Q: The target is an antibiotic biosynthesis monooxygenase from Pseudomonadota: MSAALKRPRRPRHPETDPEGGTMLGIIATLTIKPGTNAAFEETMGKLAAAVRAGEPGNKLYALHKTDDANVYVMLERYDDQAALDAHRASPHFKDLGRKLGDYLAARPQVQVMQEV

The starting binder is a nanobody: QVQLQESGGGLVQAGGSLRLSCAASGGKFSRYEMGWFRQAPGKEREFVAASDAFGRSTYYADSVRGRFTISRDNAKNTVYLEMNSLKPEDTAVYYCAADPPIGYGIETGKNIDFWGQGTQVTVSS

Folding the sequences together gives this model.
Amino acid sequence: MSAALKRPRRPRHPETDPEGGTMLGIIATLTIKPGTNAAFEETMGKLAAAVRAGEPGNKLYALHKTDDANVYVMLERYDDQAALDAHRASPHFKDLGRKLGDYLAARPQVQVMQEV
Amino acid sequence: QVQLQESGGGLVQAGGSLRLSCAASGGKFSRYEMGWFRQAPGKEREFVAASDAFGRSTYYADSVRGRFTISRDNAKNTVYLEMNSLKPEDTAVYYCAADPPIGYGIETGKNIDFWGQGTQVTVSS
């Protein structure tokens, strides 16, 4: 654990460290209007870039194709509930989320899971 | 910026009916889930009804199911709440809400993008 000469970080406080069994996983299934794939992927790409740049509590944010051309899956991981809440309240999520209303054919199906 | 304007509130006797309207402007109406919430004096705002952006699903609070009907008209950028069999406990300020179809879901009331200013409904005994 100790790497003081190789890690300039201050010692961790276990009670305040968001590691371990409190991390959240998300599976979000997104069904889109036929033919909107390119615009949808472009918008999701901008969203993912903004998440990487602005959300230190997010550890995974990756859009995946499925064998249905109109169905995508987003995989996400967050340090804790506060990080997920920050994501959902962020200007980039709300701004780009409004544009997704043009492409979605149904409300996303979202499963929130807790890592063991 | 979406702007929401409610109308159709008023005083009605118990057992009566009212129809609320909410006209939306300043945005693309078809992008949004639309909902109705209400707040009685001294209480927190509570969910009443919602319509998804896709014409697929409607949602109702248990206290109003079977008595209230939400509908929307995308051509008129308007959502409606038809309230039947009104009870004194339905007395509240009714608010229209609009939210993108992502996030917590409009029925949760969390992080709602746009709210109307509200219209008073009073149900007398």
């Amino acid at each position: 654990m100790s790497a003081a000469l190789k890690r300039p970080r201050r010692p961790r406080h276990p009670e305040t460290d968001p590691e371990g069994g409190t991390m959240l996983g998300i599976i979000a299934t997104l069904t889109i209007k036929p033919g909107t794939n390119a615009a949808f992927e472009e918008t999701m790409g901008k969203l993912a870039a903004a998440v990487r740049a602005g959300e230190p509590g997010n550890k995974l944010y990756a859009l995946h194709k499925t064998d249905d051309a109109n169905v995508y899956v987003m995989l996400e991981r967050y340090d804790d509930q506060a990080a997920l809440d920050a994501h959902r309240a962020s200007p980039h999520f709300k701004d780009l989320g409004r544009k997704l209303g043009d492409y979605l054919a149904a409300r996303p199906q979202v499963q929130v899971m807790q890592e063991v | 910026q979406v702007q929401l304007q409610e109308s159709g509130g008023g005083l009605v006797q118990a057992g009566g009916s009212l129809r609320l309207s909410c006209a939306a402007s300043g945005g693309k109406f078809s992008r949004y889930e639309m909902g109705w919430f209400r707040q009685a004096p001294g209480k927190e705002r509570e969910f009443v009804a919602a319509s998804d952006a896709f014409g697929r699903s409607t949602y109702y609070a248990d206290s109003v199911r079977g008595r209230f009907t939400i509908s929307r008209d995308n051509a008129k950028n308007t959502v409606y709440l038809e309230m039947n069999s009104l009870k004194p406990e339905d007395t509240a300020v009714y608010y229209c809400a609009a939210d993108p179809p992502i996030g917590y879901g409009i029925e949760t009331g969390k992080n709602i993008d746009f709210w109307g200013q509200g219209t008073q409904v009073t149900v007398s005994s």

Where do they meet?

A: On the target's helices and adjoining loop from Asp85 to Pro108, numbering each chain sequentially, without antibody conventions. Target Arg88, Lys94, Arg98 and Arg107 make the site largely positive, while Phe93, Gly97 and Pro108 offer a nonpolar patch. Every structure and outcome here comes from computation, not experiment.

Q: Do binder mutations p.Phe54Tyr and p.Ile106Glu leave the target bound more firmly?

A: No, far less firmly, by prediction. Binder Phe54 originally rests against target residues 104–107, and Ile106 grazes target Arg107. The variant has no reliable pose to explain the loss.

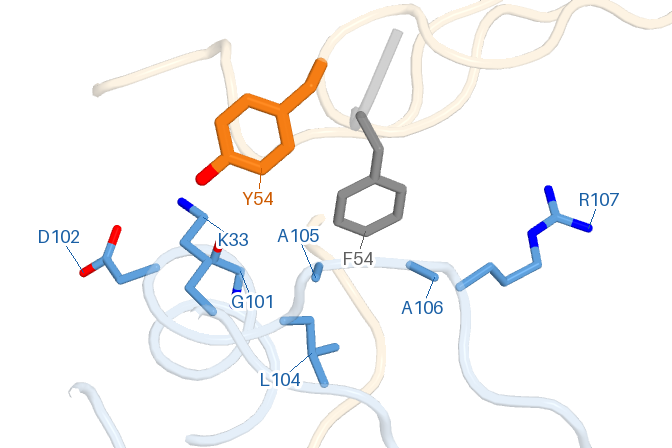
Mutation p.Phe54Tyr overlaid on the earlier pose, with the old side chain gray, the new orange, and target residues including Leu104 and Arg107 blue. Dashes in these pictures mark polar contacts in a single prediction; the text follows the consensus of the predictions, so the two can differ.

Q: Would p.Tyr32Trp with p.Pro100Ala compromise the binder's hold?

A: Unlikely; the predicted hold stays about the same, so neither is kept. Tryptophan preserves tyrosine's packing against target Arg98, while alanine only brushes that residue, which proline lay against.

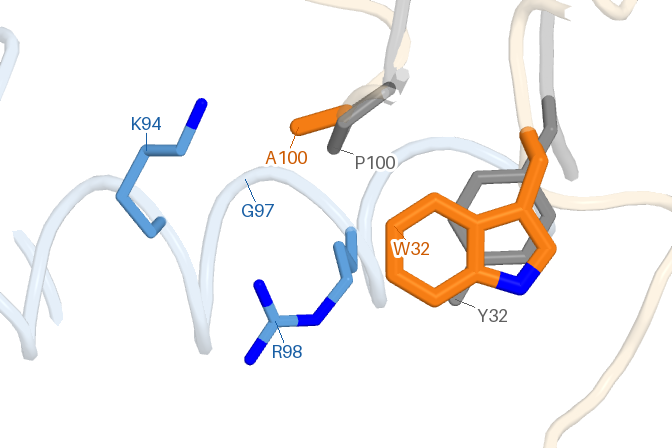
Mutations p.Pro100Ala and p.Tyr32Trp near target Lys94 and Arg98.

Q: Does the p.Arg31Val, p.Asp99Trp variant gain or lose affinity?

A: It loses much predicted affinity. Valine cannot reproduce arginine's salt bridge to target Asp102, and tryptophan replaces an acid near target Lys94. Either could matter, but the pose is uncertain.

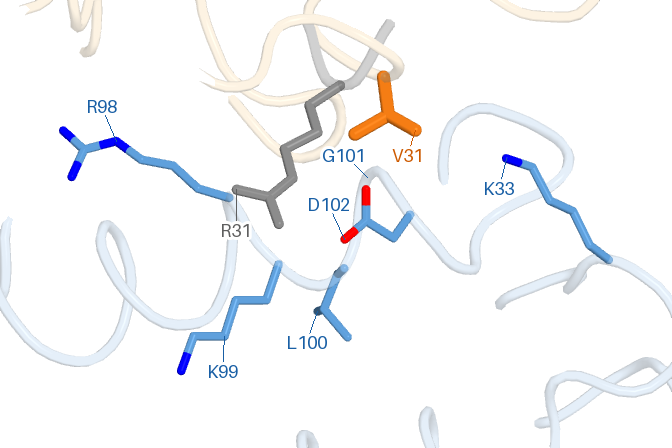
Mutation p.Arg31Val overlaid on the earlier pose, near target Gly101 and Asp102.

Q: Is binding firmer with p.Arg56Val and p.Pro100Ile?

A: Yes, in the model, making this the best design so far. In CDR3, isoleucine extends proline's packing from target Arg98 to Phe93 and Lys94. In CDR2, valine gives up arginine's contact with target Ala106 but removes a positive charge, which may suit this positive site. Neither effect is isolated.

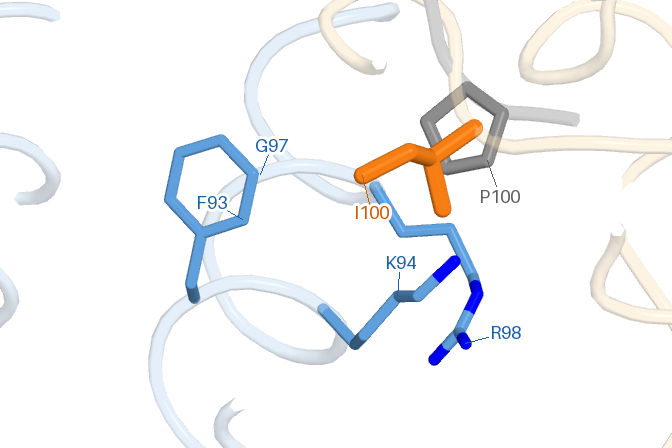
Mutation p.Pro100Ile near target Phe93, Lys94 and Arg98.

Q: Would adding p.Tyr32Met and p.Glu107Leu loosen that hold?

A: Yes, severely, the prediction says. The binder gives up a hydrogen bond to target Arg98 and a salt bridge to target Arg107. Nonpolar replacements presumably suit these arginines poorly, though no dependable pose emerges.

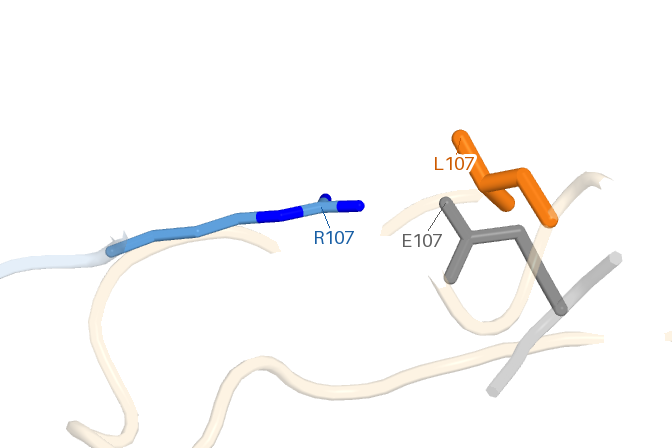
Mutation p.Glu107Leu near target Arg107.

Q: Tell me how affinity moves with p.Glu33Trp and p.Phe54Asn.

A: It is predicted to fall. Tryptophan touches target Arg107 without glutamate's salt bridge, and binder Tyr59 loses that arginine too. Asparagine only skims target Ala105, where phenylalanine covered the loop.

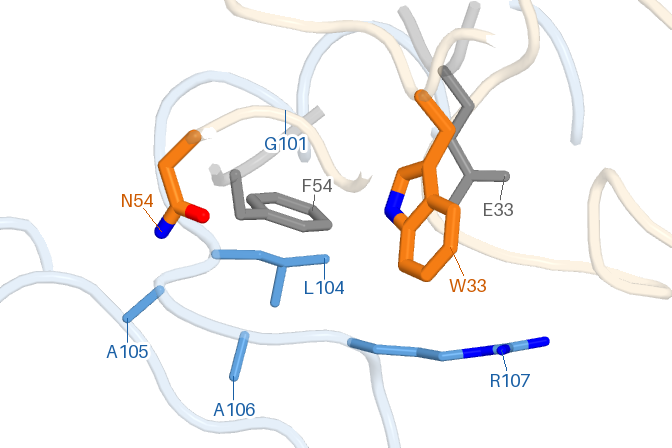
Mutations p.Phe54Asn and p.Glu33Trp near target Ala105 and Arg107.

Q: Do p.Ile102Gln and p.Tyr104Asp give firmer binding than the best design so far?

A: No, far weaker computed binding. Glutamine keeps isoleucine's contacts and hydrogen-bonds to target Gly97's backbone. Aspartate trades tyrosine's hydrogen bond with target Asp85 for a salt bridge to target Arg88. Burying polar groups may cost more than these bonds repay.

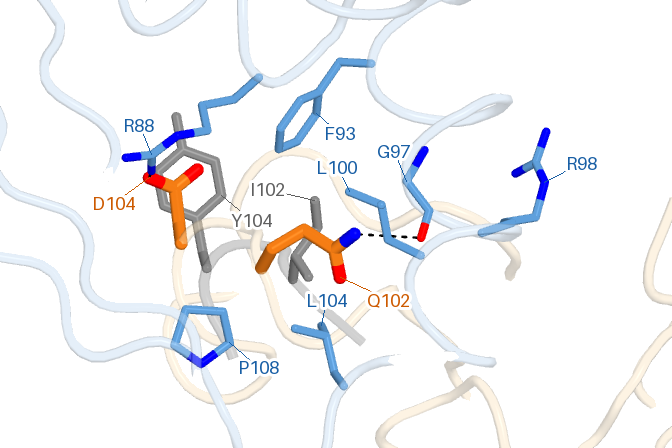
Mutations p.Ile102Gln and p.Tyr104Asp near target Arg88, Phe93 and Gly97.

Q: Would p.Glu33Lys with p.Asp99Glu weaken the hold?

A: Yes, a large loss is expected. The original acids pair with target Arg107 and Lys94, respectively. Lysine probably repels that arginine, but the variant cannot be placed reliably.

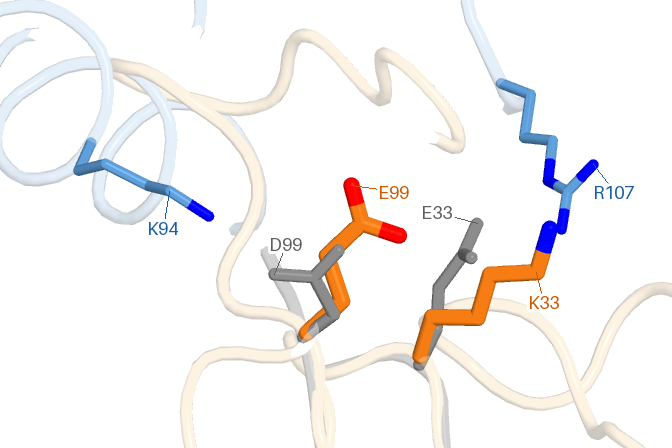
Mutations p.Glu33Lys and p.Asp99Glu overlaid on the earlier pose, near target Lys94 and Arg107.

Q: Do p.Ile100Glu and p.Gly105Asp raise or lower affinity?

A: They sharply lower predicted affinity, despite new salt bridges to target Arg98 and Arg107. Isoleucine's packing against target Phe93 and Lys94 disappears and the pose shifts, suggesting that complementary charge alone is insufficient.

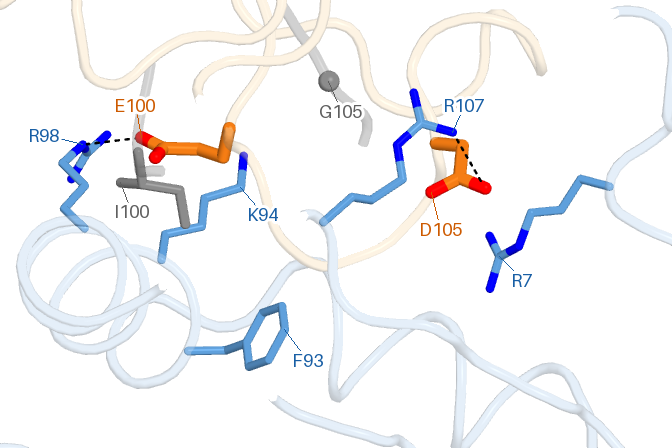
Mutations p.Ile100Glu and p.Gly105Asp near target Arg98 and Arg107.

Q: Is the target held more firmly with p.Asp99Ser and p.Glu107Lys?

A: No, far less firmly in the model. Salt bridges to target Lys94 and Arg107 vanish, and neither replacement makes lasting contact, which probably explains the drop.

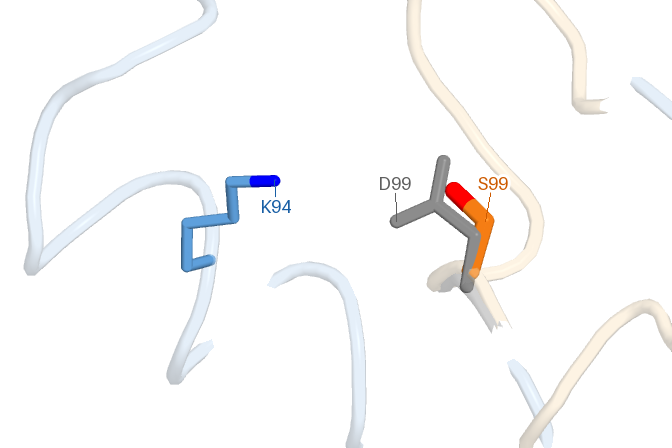
Mutation p.Asp99Ser near target Lys94.

Q: Would p.Phe54Met and p.Thr108Glu compromise the hold?

A: Unlikely; the predicted hold tightens, and both carry forward. Methionine keeps only target Ala105 and Ala106 among phenylalanine's partners, and binder position 108 has no stable contact before or after. Packing shifts elsewhere, but the contacts don't clearly explain the gain.

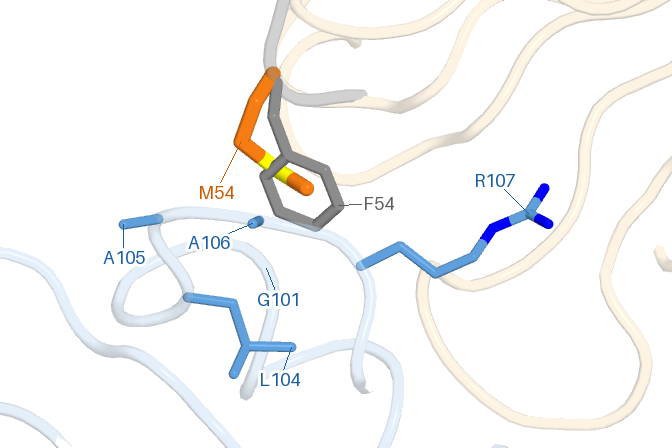
Mutation p.Phe54Met near target Ala105 and Ala106.

Q: Does a step with p.Val56Leu and p.Ile100Gly gain or lose affinity?

A: It gains predicted affinity, becoming the best design so far. Leucine reaches target Ala106, whereas valine grazed Ala105. Glycine surrenders isoleucine's packing, but binder Pro101 settles against target Gly97, Arg98 and Gly101, perhaps through added backbone freedom.

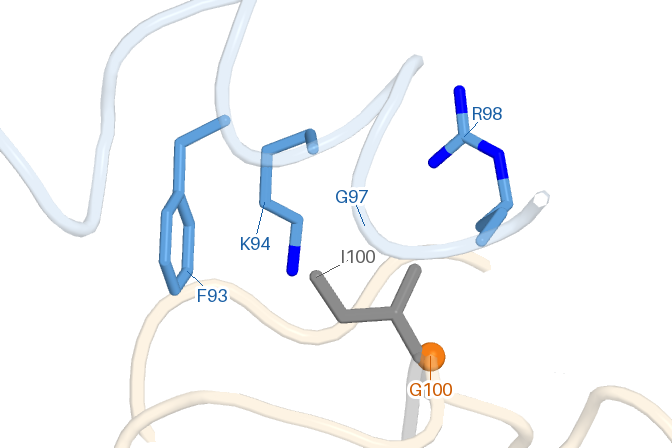
Mutation p.Ile100Gly near target Gly97 and Arg98.

Q: Do p.Pro101Val and p.Asp113Glu make binding firmer?

A: No, much weaker, as modelled. Valine loses proline's contacts with target Gly97 and Arg98, reaching Leu100 and Leu104 instead. Glutamate keeps aspartate's salt bridge to target Arg98 but not Lys94, so length may matter alongside charge.

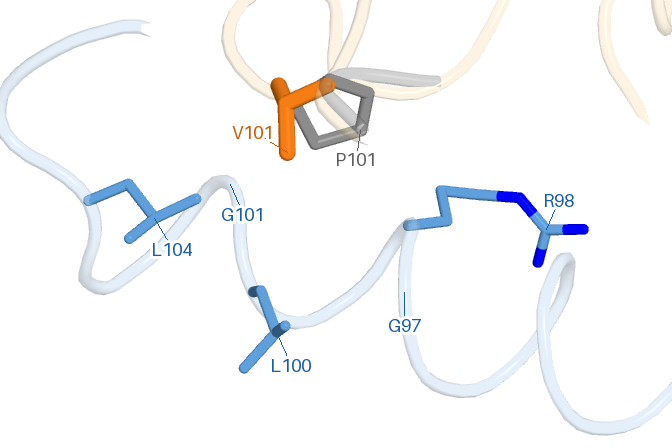
Mutation p.Pro101Val near target Gly97, Gly101 and Leu104.

Q: Would p.Tyr32Trp with p.Ile102Thr loosen the hold?

A: Yes, it is predicted to loosen. Tryptophan still meets target Arg98, while threonine keeps target Phe93 but loses Gly97 and Pro108. Since tryptophan seemed tolerated earlier, the smaller, more polar threonine is the likelier cause.

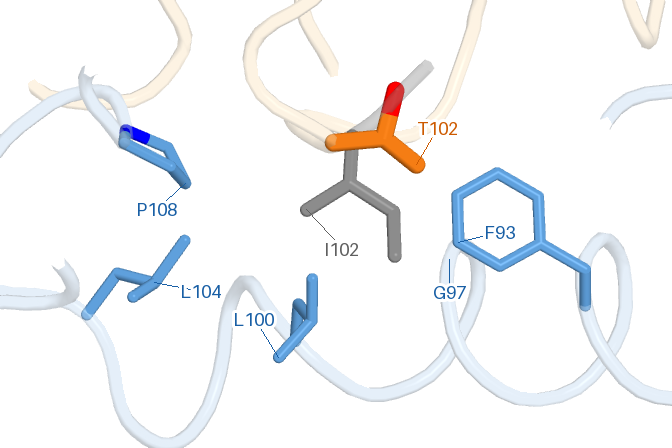
Mutation p.Ile102Thr near target Phe93, Gly97 and Pro108.

Q: Tell me whether p.Ile102Phe with p.Tyr104Gly gains or loses affinity.

A: It loses computed affinity. Phenylalanine reaches beyond isoleucine's patch to target Leu30, Met44 and Leu47, but glycine forfeits tyrosine's hydrogen bond to target Asp85 and most contact with Arg88. That loss could mask a benefit from phenylalanine.

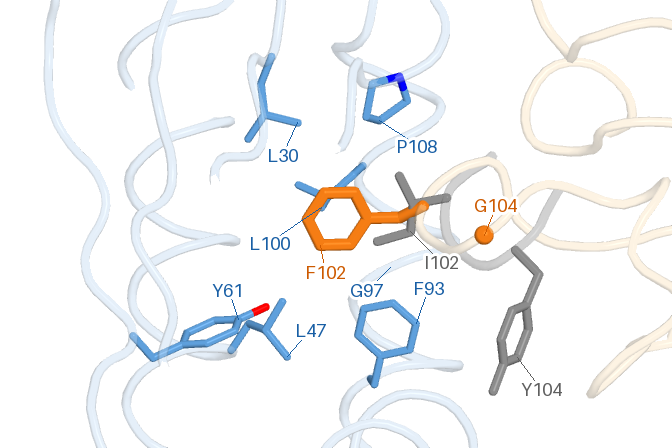
Mutations p.Ile102Phe and p.Tyr104Gly, with target Leu30, Leu47 and Phe93.

Q: Do p.Met54Tyr and p.Ile102Met secure the target more firmly?

A: No, less firmly, by prediction. Tyrosine covers more of the target loop, and methionine exchanges target Pro108 for nearby leucines. Binder Tyr104 loses its bond to target Asp85, and binder Lys110 approaches the like-charged target Arg88, possibly offsetting binder Glu108's new salt bridge there.

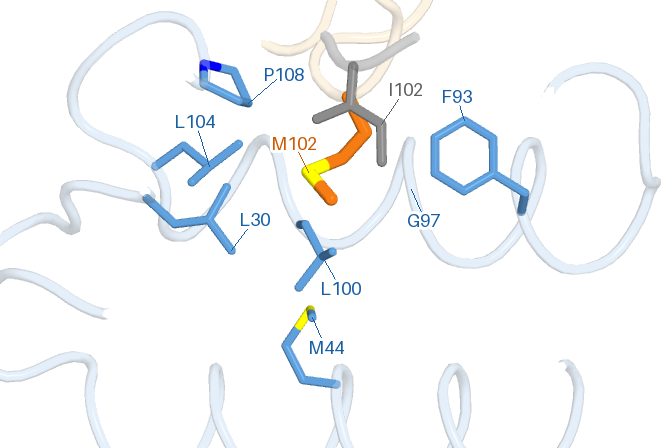
Mutation p.Ile102Met near target Leu30, Phe93 and Leu100.

Q: Would p.Glu33Asp and p.Ile102Leu compromise the hold?

A: Yes, the modelled hold weakens. Aspartate still pairs with target Arg107 and leucine keeps isoleucine's partners, but binder Pro101 loses its packing. Small shape changes may disturb neighbouring residues.

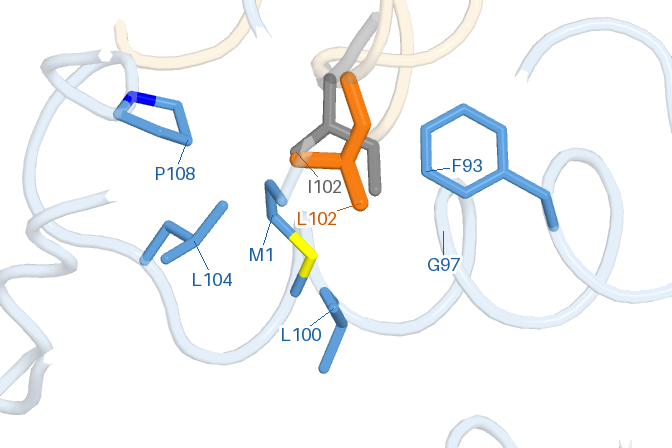
Mutation p.Ile102Leu near target Phe93, Gly97 and Pro108.

Q: Which design is best overall?

A: The one carrying p.Phe54Met, p.Arg56Leu, p.Pro100Gly and p.Thr108Glu, predicted to bind far better than the start, with a confidently modelled interface: QVQLQESGGGLVQAGGSLRLSCAASGGKFSRYEMGWFRQAPGKEREFVAASDAMGLSTYYADSVRGRFTISRDNAKNTVYLEMNSLKPEDTAVYYCAADGPIGYGIEEGKNIDFWGQGTQVTVSS

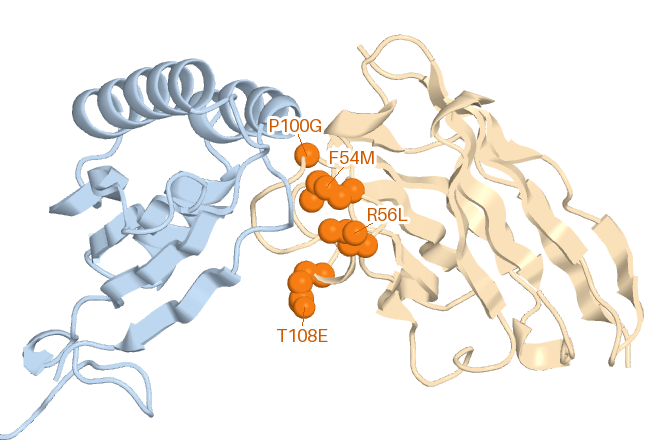
The final complex, with the target pale blue, the binder pale orange and side chains differing from the start as orange spheres.

Q: What does this target want from a binder?

A: The predictions favor precisely placed acids: binder Glu33 and Glu107 at target Arg107, binder Asp99 at target Lys94, and binder Asp113 at target Lys94 and Arg98. Binder Lys28 and Arg31 supply the opposite charge for target Asp102.

They also favor binder Pro101 against the helix, hydrophobic Ile102 on the nonpolar patch, and Tyr104 spanning target Asp85 and Arg88. The best combination adds a flexible binder Gly100 and puts nonpolar Met54 and Leu56 against the target's loop alanines.

Mutations come in pairs, so individual preferences remain inferences. Still, the predictions argue against removing or reversing those acids, making binder position 102 polar, or assuming that extra contacts mean tighter binding.